Engineer: The target is a flagellar protein from unclassified Elusimicrobiota, possibly just one domain of it: MIILHRLNGQAVTINAELIESVESMPDTKVVLISNNQYLVKESPTEIVEKVVEYKRKITGNPPVPPL

The starting nanobody, numbered sequentially along its chain, is: EVQLVESGGGLVQAGDSLRLSCTASGRTSSIYTVAWFRQAPGKEREFVSVIRLIDGSTDYADSVRGRFSISADSAKNTVYLQMNSLKPEDTAVYYCAVSSAVLFKRYYRPSRYDHWGQGTQVTVSS

Computed backbone of the complex, before any changes:
């Protein structure tokens, strides 16, 4: 699970494994495989960093630095 | 406002290698996903390979897995497709395509991509 913030500042918990795409126009839109969509404050880069850290936590490996 | 230029195509014999290049210009900071597609005469455009630029993760069509390798050089705004052990059935026009979205799923669909190059011909003779 990762925590993101809606445009109004409200926190939302998202299952990183269900993310289909992250779009960057004009706000960041997270689209899930269920077709649910969230407009969030985080950038696509920030979201990918959170997903990478989540994967490392569940596998026990050190996190891979983002580009 | 993004422009893509493919290069590196040509006529080769079966078993040969080629490296294709896709160089981006314009608003390249909004490019998150880059893919190669190909289209043989009389066929639909098909997915070949994808790279997500943020983390360098990749995927390949089953028909090319183990033979083709996608990579990126961010300093040159260029994505490469290394094609080894080429077969006559690899003959096609190869297109690079980019998306302003990070695509984790369904990246094999051409409709997910915002900008396309004009293509480079690869011809593999037996």
């Amino acid at each position: 699970m990762i925590i993101l913030h809606r445009l109004n500042g409200q926190a939302v918990t998202i299952n990183a494994e269900l993310i289909e795409s992250v779009e960057s126009m004009p706000d960041t839109k997270v689209v899930l495989i269920s077709n649910n969509q969230y407009l969030v404050k985080e950038s696509p880069t920030e979201i990918v960093e959170k997903v990478v850290e989540y994967k490392r936590k569940i596998t026990g490996n050190p996190p891979v630095p983002p580009l | 406002e993004v422009q893509l230029v493919e290069s590196g195509g040509g006529l080769v014999q079966a078993g040969d290698s080629l490296r294709l290049s896709c160089t981006a210009s314009g608003r390249t900071s909004s490019i998150y996903t880059v893919a190669w597609f190909r289209q043989a005469p009389g066929k639909e455009r098909e997915f070949v390979s994808v790279i997500r630029l943020i983390d360098g993760s990749t995927d390949y069509a089953d028909s090319v897995r183990g033979r083709f390798s996608i990579s990126a050089d961010s300093a040159k705004n260029t994505v490469y497709l290394q094609m080894n052990s080429l077969k006559p059935e690899d003959t096609a026009v190869y297109y690079c395509a980019v998306s302003s979205a990070v695509l984790f799923k369904r990246y094999y669909r051409p409709s997910r991509y915002d900008h396309w190059g004009q293509g480079t011909q690869v011809t593999v003779s037996s």

Analyst: All structures and effects here come from computed predictions, not measurements.

Engineer: What does L53->R do in the binder's CDR2?

Analyst: It is predicted to leave stability about the same. Neither leucine nor arginine holds a steady contact with the target, so the new charge has no partner there. Binder F104 picks up target V22, to no evident benefit, and the starting design remains the parent.

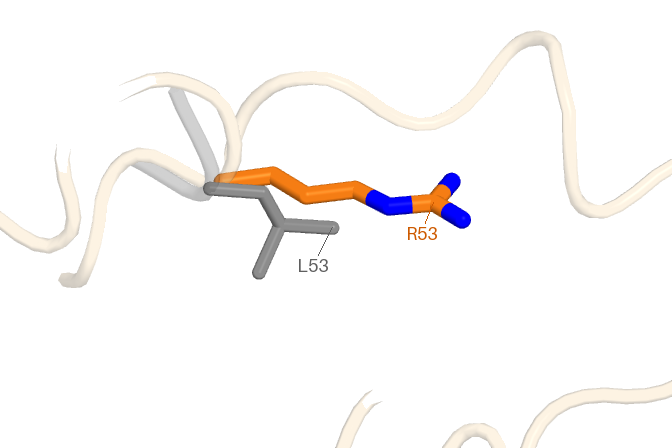
Binder L53->R, with the old side chain gray and the new one orange; target residues, blue in these close-ups, are too distant to appear. The close-ups each come from a single predicted structure, whose polar contacts are dashed; the text counts only contacts that most of the models share.

Engineer: And next door, I54->V?

Analyst: No real change in stability is predicted, so the parent stays. Isoleucine rests against P44 and V48 on a target helix. Valine, one carbon shorter, loses P44 but keeps V48, which seems to be enough.

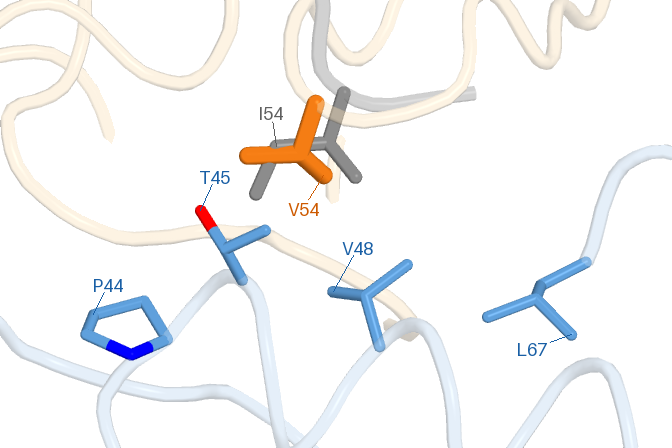
Binder I54->V with target P44, T45, V48 and L67.

Engineer: How does V102->L fare in CDR3?

Analyst: The modelled complex is about as stable as before, and valine stays. Both residues make a backbone-to-backbone hydrogen bond with V22 on a target strand. Leucine packs against V22 instead of target V48, apparently an even trade of hydrophobic contacts.

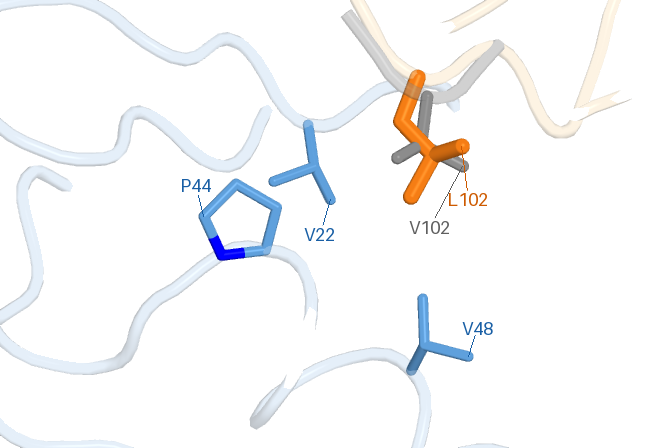
Binder V102->L with target V22, P44 and V48.

Engineer: What about R52->I in CDR2?

Analyst: That swap is predicted to stabilize the complex greatly, and it becomes the parent. Neither residue touches the target steadily, so direct contacts don't explain it. Binder F104 does gain target V51. Perhaps replacing a long, charged side chain with a compact hydrophobic one lets the neighboring loops settle better.

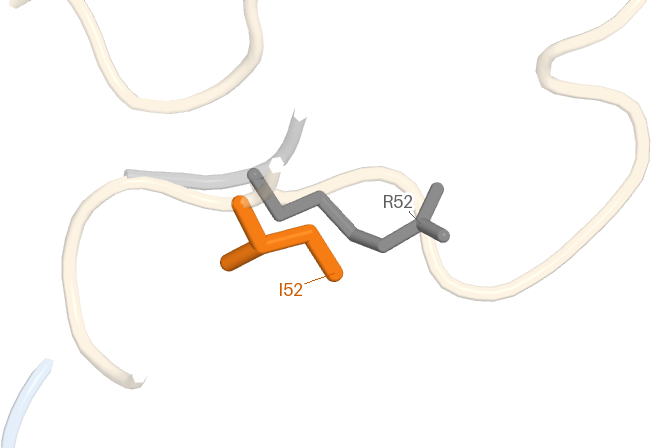
Binder R52->I, with no target residue near enough to draw.

Engineer: Suppose CDR3 takes R112->K.

Analyst: Predicted stability holds level, and the parent is unchanged. Lysine keeps the salt bridge that arginine makes with target E20, suggesting that either positive side chain can serve. Binder F104 also gains target V48, without a clear payoff.

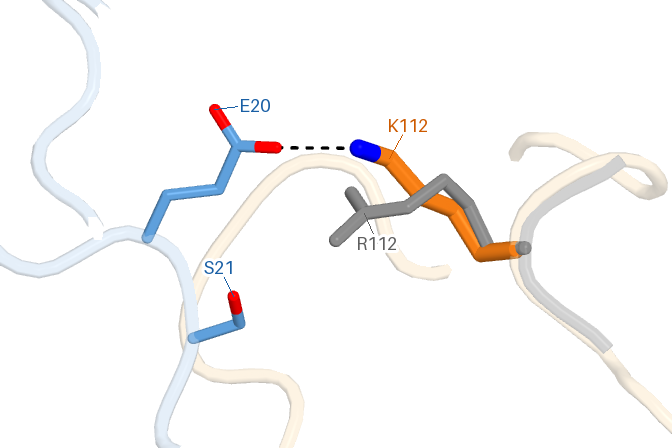
Binder R112->K with target E20 and S21.

Engineer: What happens with I54->G?

Analyst: It is predicted to destabilize the complex, so isoleucine stays. In this parent, I54 covers target P44, T45 and V48, while glycine has no side chain and holds none of them. Since valine was tolerated, the position probably needs some hydrophobic bulk against the helix.

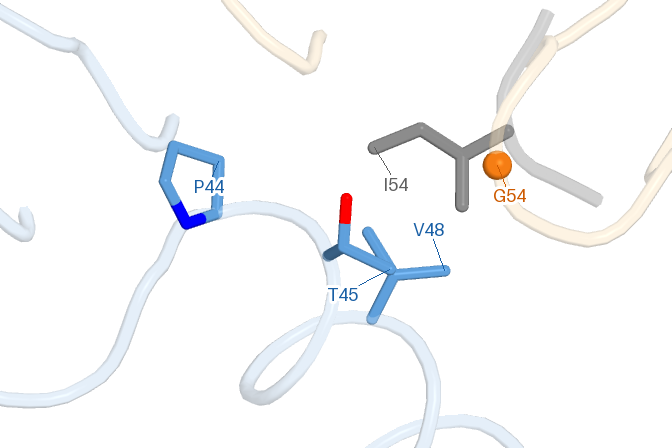
Binder I54->G with target P44, T45 and V48.

Engineer: And V102->I?

Analyst: A large destabilization is predicted, and the swap is dropped. Isoleucine keeps the backbone bond to target V22 and the packing on V48, while adding packing on V22 and P44. More contact need not mean a better fit. The extra carbon may crowd the space toward P44, which leucine did not contact in the earlier parent.

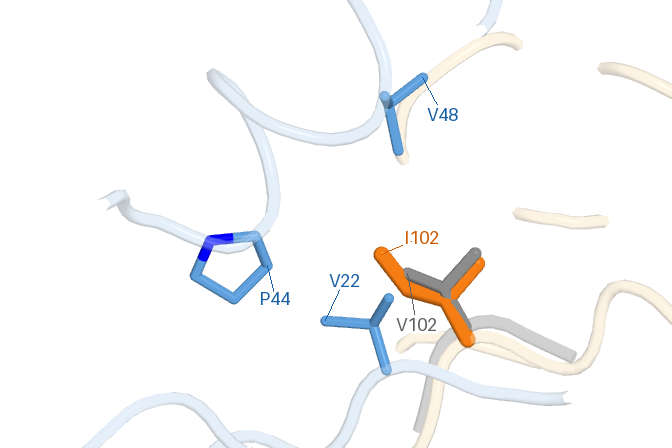
Binder V102->I with target V22, P44 and V48.

Engineer: Back in CDR2, what does D55->G do?

Analyst: This round is predicted to stabilize the complex, giving a new parent with I52 and G55. Aspartate lay against target V48 and V52, an awkward setting for a charge, whereas glycine only grazes target V64.

The contacts around it shift too. Binder I52 and S57 now pack on target L67, and S57 hydrogen-bonds to the backbone of target P65. Binder I54 loses its packing on P44, and F104 its packing on E20. Removing the charge and freeing the backbone may help CDR2 meet the target's tail.

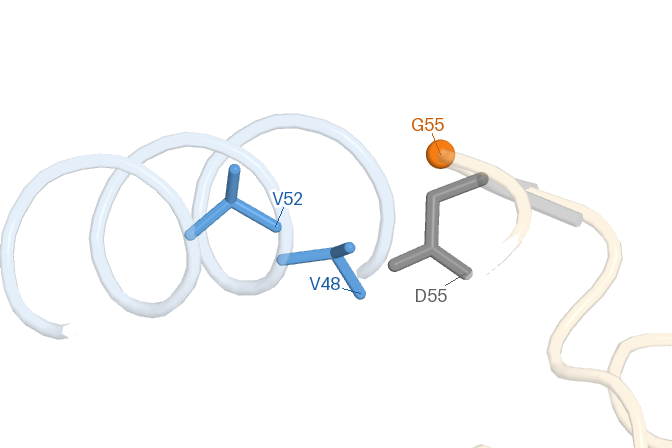
Binder D55->G with target V48 and V52.

Engineer: How about Y32->E in CDR1?

Analyst: The prediction is a more stable complex, so E32 joins I52 and G55 in the parent. Tyrosine packed on target P44, and glutamate has no steady partner. Elsewhere, binder S100 gains a hydrogen bond to target E23, while S57 loses its bond to P65. The benefit looks indirect: removing the ring may let CDR3 sit better along the target strand.

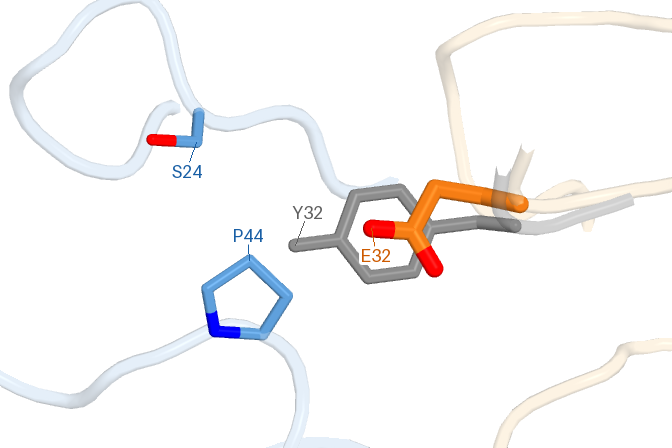
Binder Y32->E with target S24 and P44.

Engineer: What comes of S57->F in CDR2?

Analyst: It is expected to destabilize the complex, and serine is kept. Serine touches target L67, and phenylalanine reaches both P66 and L67. Binder F104 gains packing on E20 and L67, but binder D59 and Y107 lose L67, and R106 loses its hydrogen bond to the backbone of target I33. The ring seems to disturb several existing contacts in making its own.

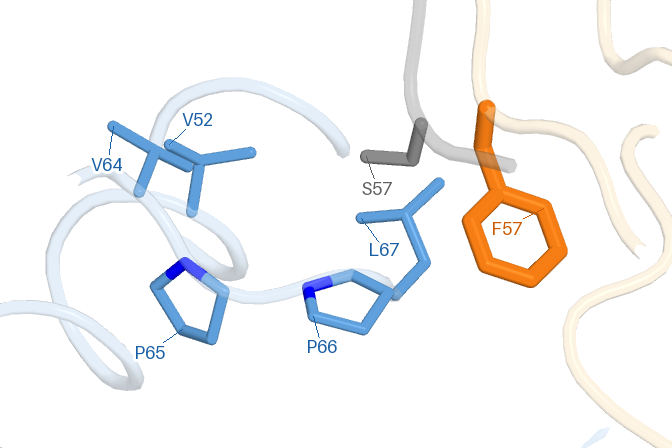
Binder S57->F with target V52, V64, P65, P66 and L67.

Engineer: And an aromatic ring in CDR3, V102->F?

Analyst: The model has it strongly destabilizing the complex, so valine remains. Like isoleucine, phenylalanine keeps the backbone bond and packs on target V22, P44 and V48. Binder I54 loses T45 and V48, and S100 loses its bond to E23, though S57 regains P65. Both swaps that reach P44 from here fare badly, which supports the idea of crowding.

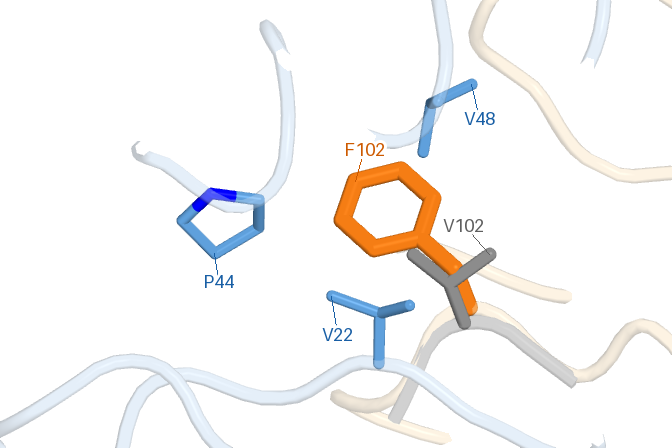
Binder V102->F with target V22, P44 and V48.

Engineer: One position along, what does L103->K do?

Analyst: It is predicted to be roughly neutral, and the parent stands. Leucine and lysine both only brush target E20 and S21. Although the glutamate is nearby, lysine forms no salt bridge with it.

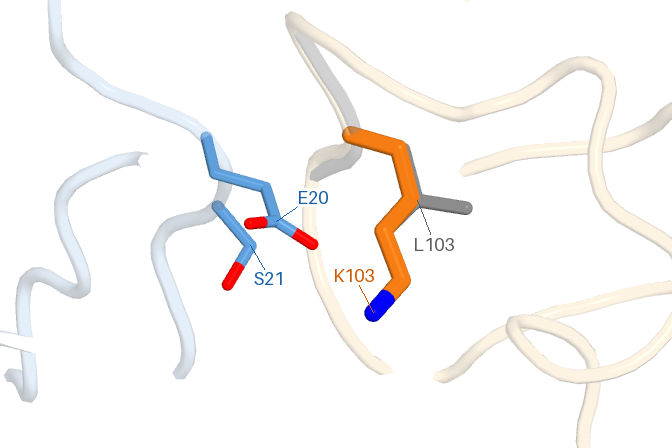
Binder L103->K with target E20 and S21.

Engineer: What about R112->S?

Analyst: Predicted stability falls, so arginine is retained. Serine is short and uncharged, and the salt bridge to target E20 disappears. Binder D59 also loses target L67. Together with the lysine result, this suggests that position 112 needs a positive charge long enough to reach E20.

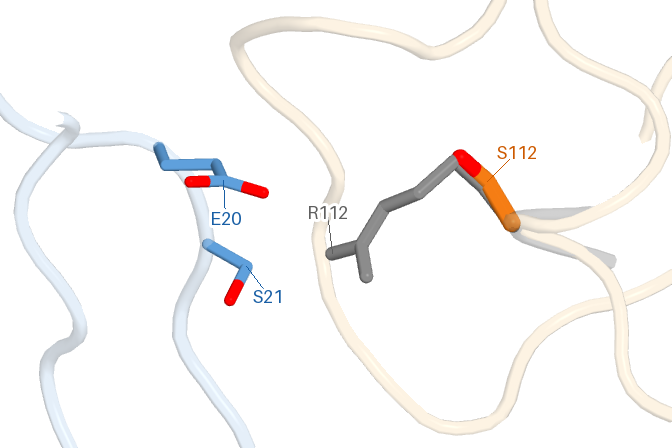
Binder R112->S with target E20 and S21.

Engineer: How does I54->L compare?

Analyst: It comes out about even with the parent in predicted stability and isn't adopted. Isoleucine here touches target P44, T45 and V48, and leucine keeps all but T45. Each of the tolerated residues at this position reaches V48, so that contact probably matters more than the exact shape.

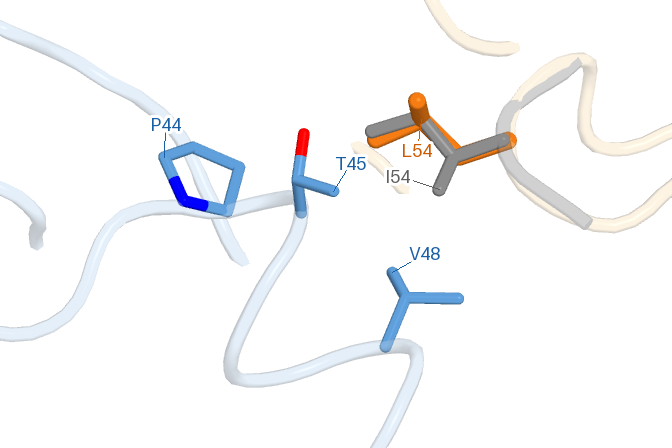
Binder I54->L with target P44, T45 and V48.

Engineer: What does Y107->I do in CDR3?

Analyst: It is predicted to destabilize the complex sharply, and tyrosine stays. The ring packs on target L67, whereas isoleucine makes no steady contact. Binder D59 also loses L67, and F104 loses V48. New contacts, F104 packing on target E20 and K105 bonding to the backbone of target E17, don't compensate. Tyrosine's reach and broad face likely help hold the tail in place.

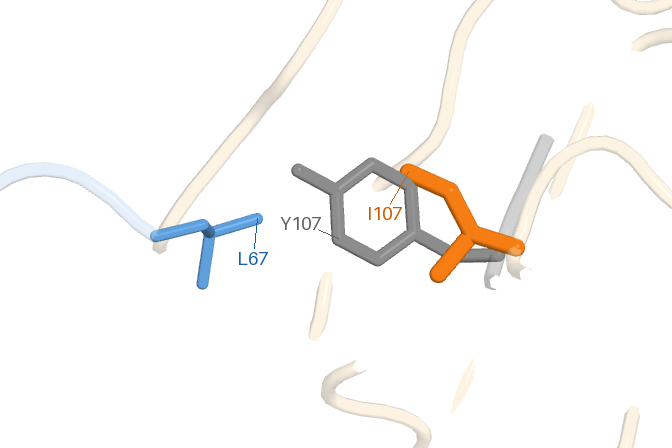
Binder Y107->I with target L67.

Engineer: And its neighbor, R106->P?

Analyst: The modelled complex is far less stable, so the swap is set aside. Arginine packs on target I33 and hydrogen-bonds to its backbone, while proline only packs on E20. Binder K105 loses its backbone bond to E20, D59 loses L67, and F104 trades V48 for E20 and L67. Proline cannot donate a hydrogen bond and restricts the backbone, so it may distort the loop's pairing with the target strand.

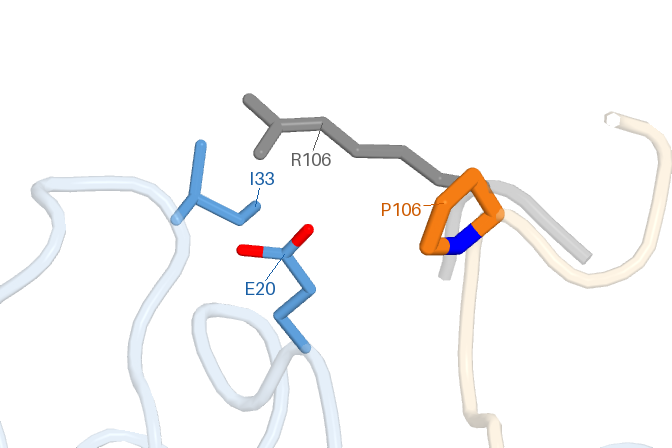
Binder R106->P with target E20 and I33.

Engineer: What happens with V50->D in CDR2?

Analyst: Destabilization is predicted, and the parent keeps valine. V50 makes only glancing contact with target L67, and aspartate has no steady contact at all. Yet binder I52, D59 and Y107 all lose L67. A charge here probably disrupts the surface that cradles that leucine.

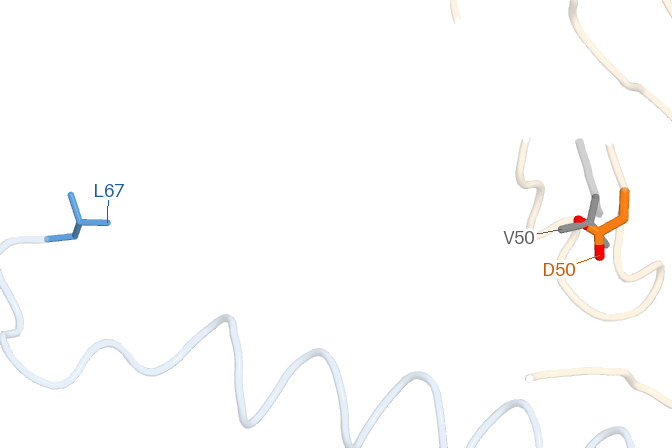
Binder V50->D with target L67.

Engineer: And L103->H?

Analyst: Predicted stability is essentially unchanged, so leucine stays. Histidine packs on target S21, where leucine only skims E20 and S21. With lysine also neutral, this side chain appears to contribute little.

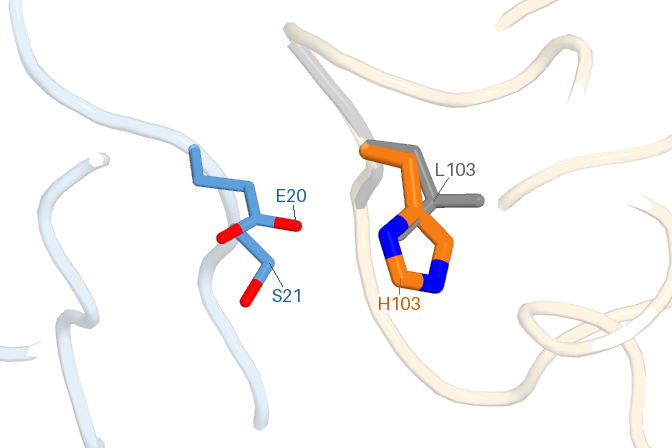
Binder L103->H with target E20 and S21.

Engineer: Which design comes out best overall?

Analyst: The one carrying R52->I, D55->G and Y32->E. Its complex is predicted to be far more stable than the starting one, with a confidently modelled interface.

Its sequence is: EVQLVESGGGLVQAGDSLRLSCTASGRTSSIETVAWFRQAPGKEREFVSVIILIGGSTDYADSVRGRFSISADSAKNTVYLQMNSLKPEDTAVYYCAVSSAVLFKRYYRPSRYDHWGQGTQVTVSS

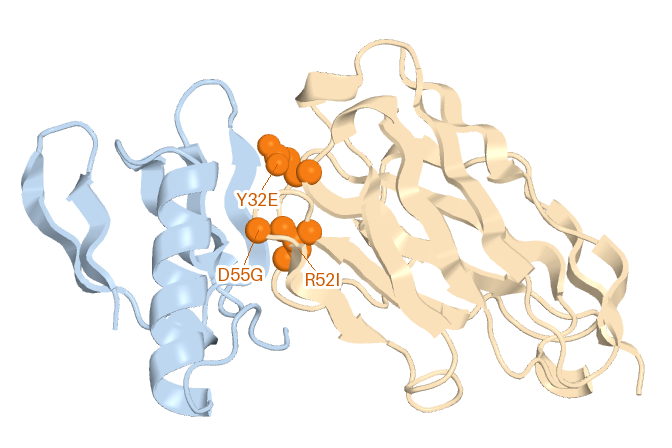
The whole final complex, with the target pale blue, the binder pale orange and the side chains that differ from the start as orange spheres.

Engineer: So what does this target want from a binder?

Analyst: The predictions favor a CDR3 that lies along the target strand, with backbone bonds from binder V102 to target V22 and from F104 and K105 to target E20. Around that pairing, binder S100 bonds to target E23, R106 holds I33, and an arginine or lysine at 112 meets E20.

They also favor hydrophobic cover for the target helix. Binder F104 spans target I19, V22, V48 and V51, valine fits at 102, and isoleucine, leucine or valine serves at 54. Target L67 is held by binder I52, S57, D59 and Y107, apparently supported by V50. Glycine is preferred to aspartate at binder position 55, and glutamate to tyrosine at 32, while 53 and 103 tolerate the swaps tried.

On the binder, the predictions argue against isoleucine or phenylalanine at 102, phenylalanine at 57, glycine at 54, proline at 106, arginine at 52 and aspartate at 50, and against giving up the ring at 107 or the positive charge at 112.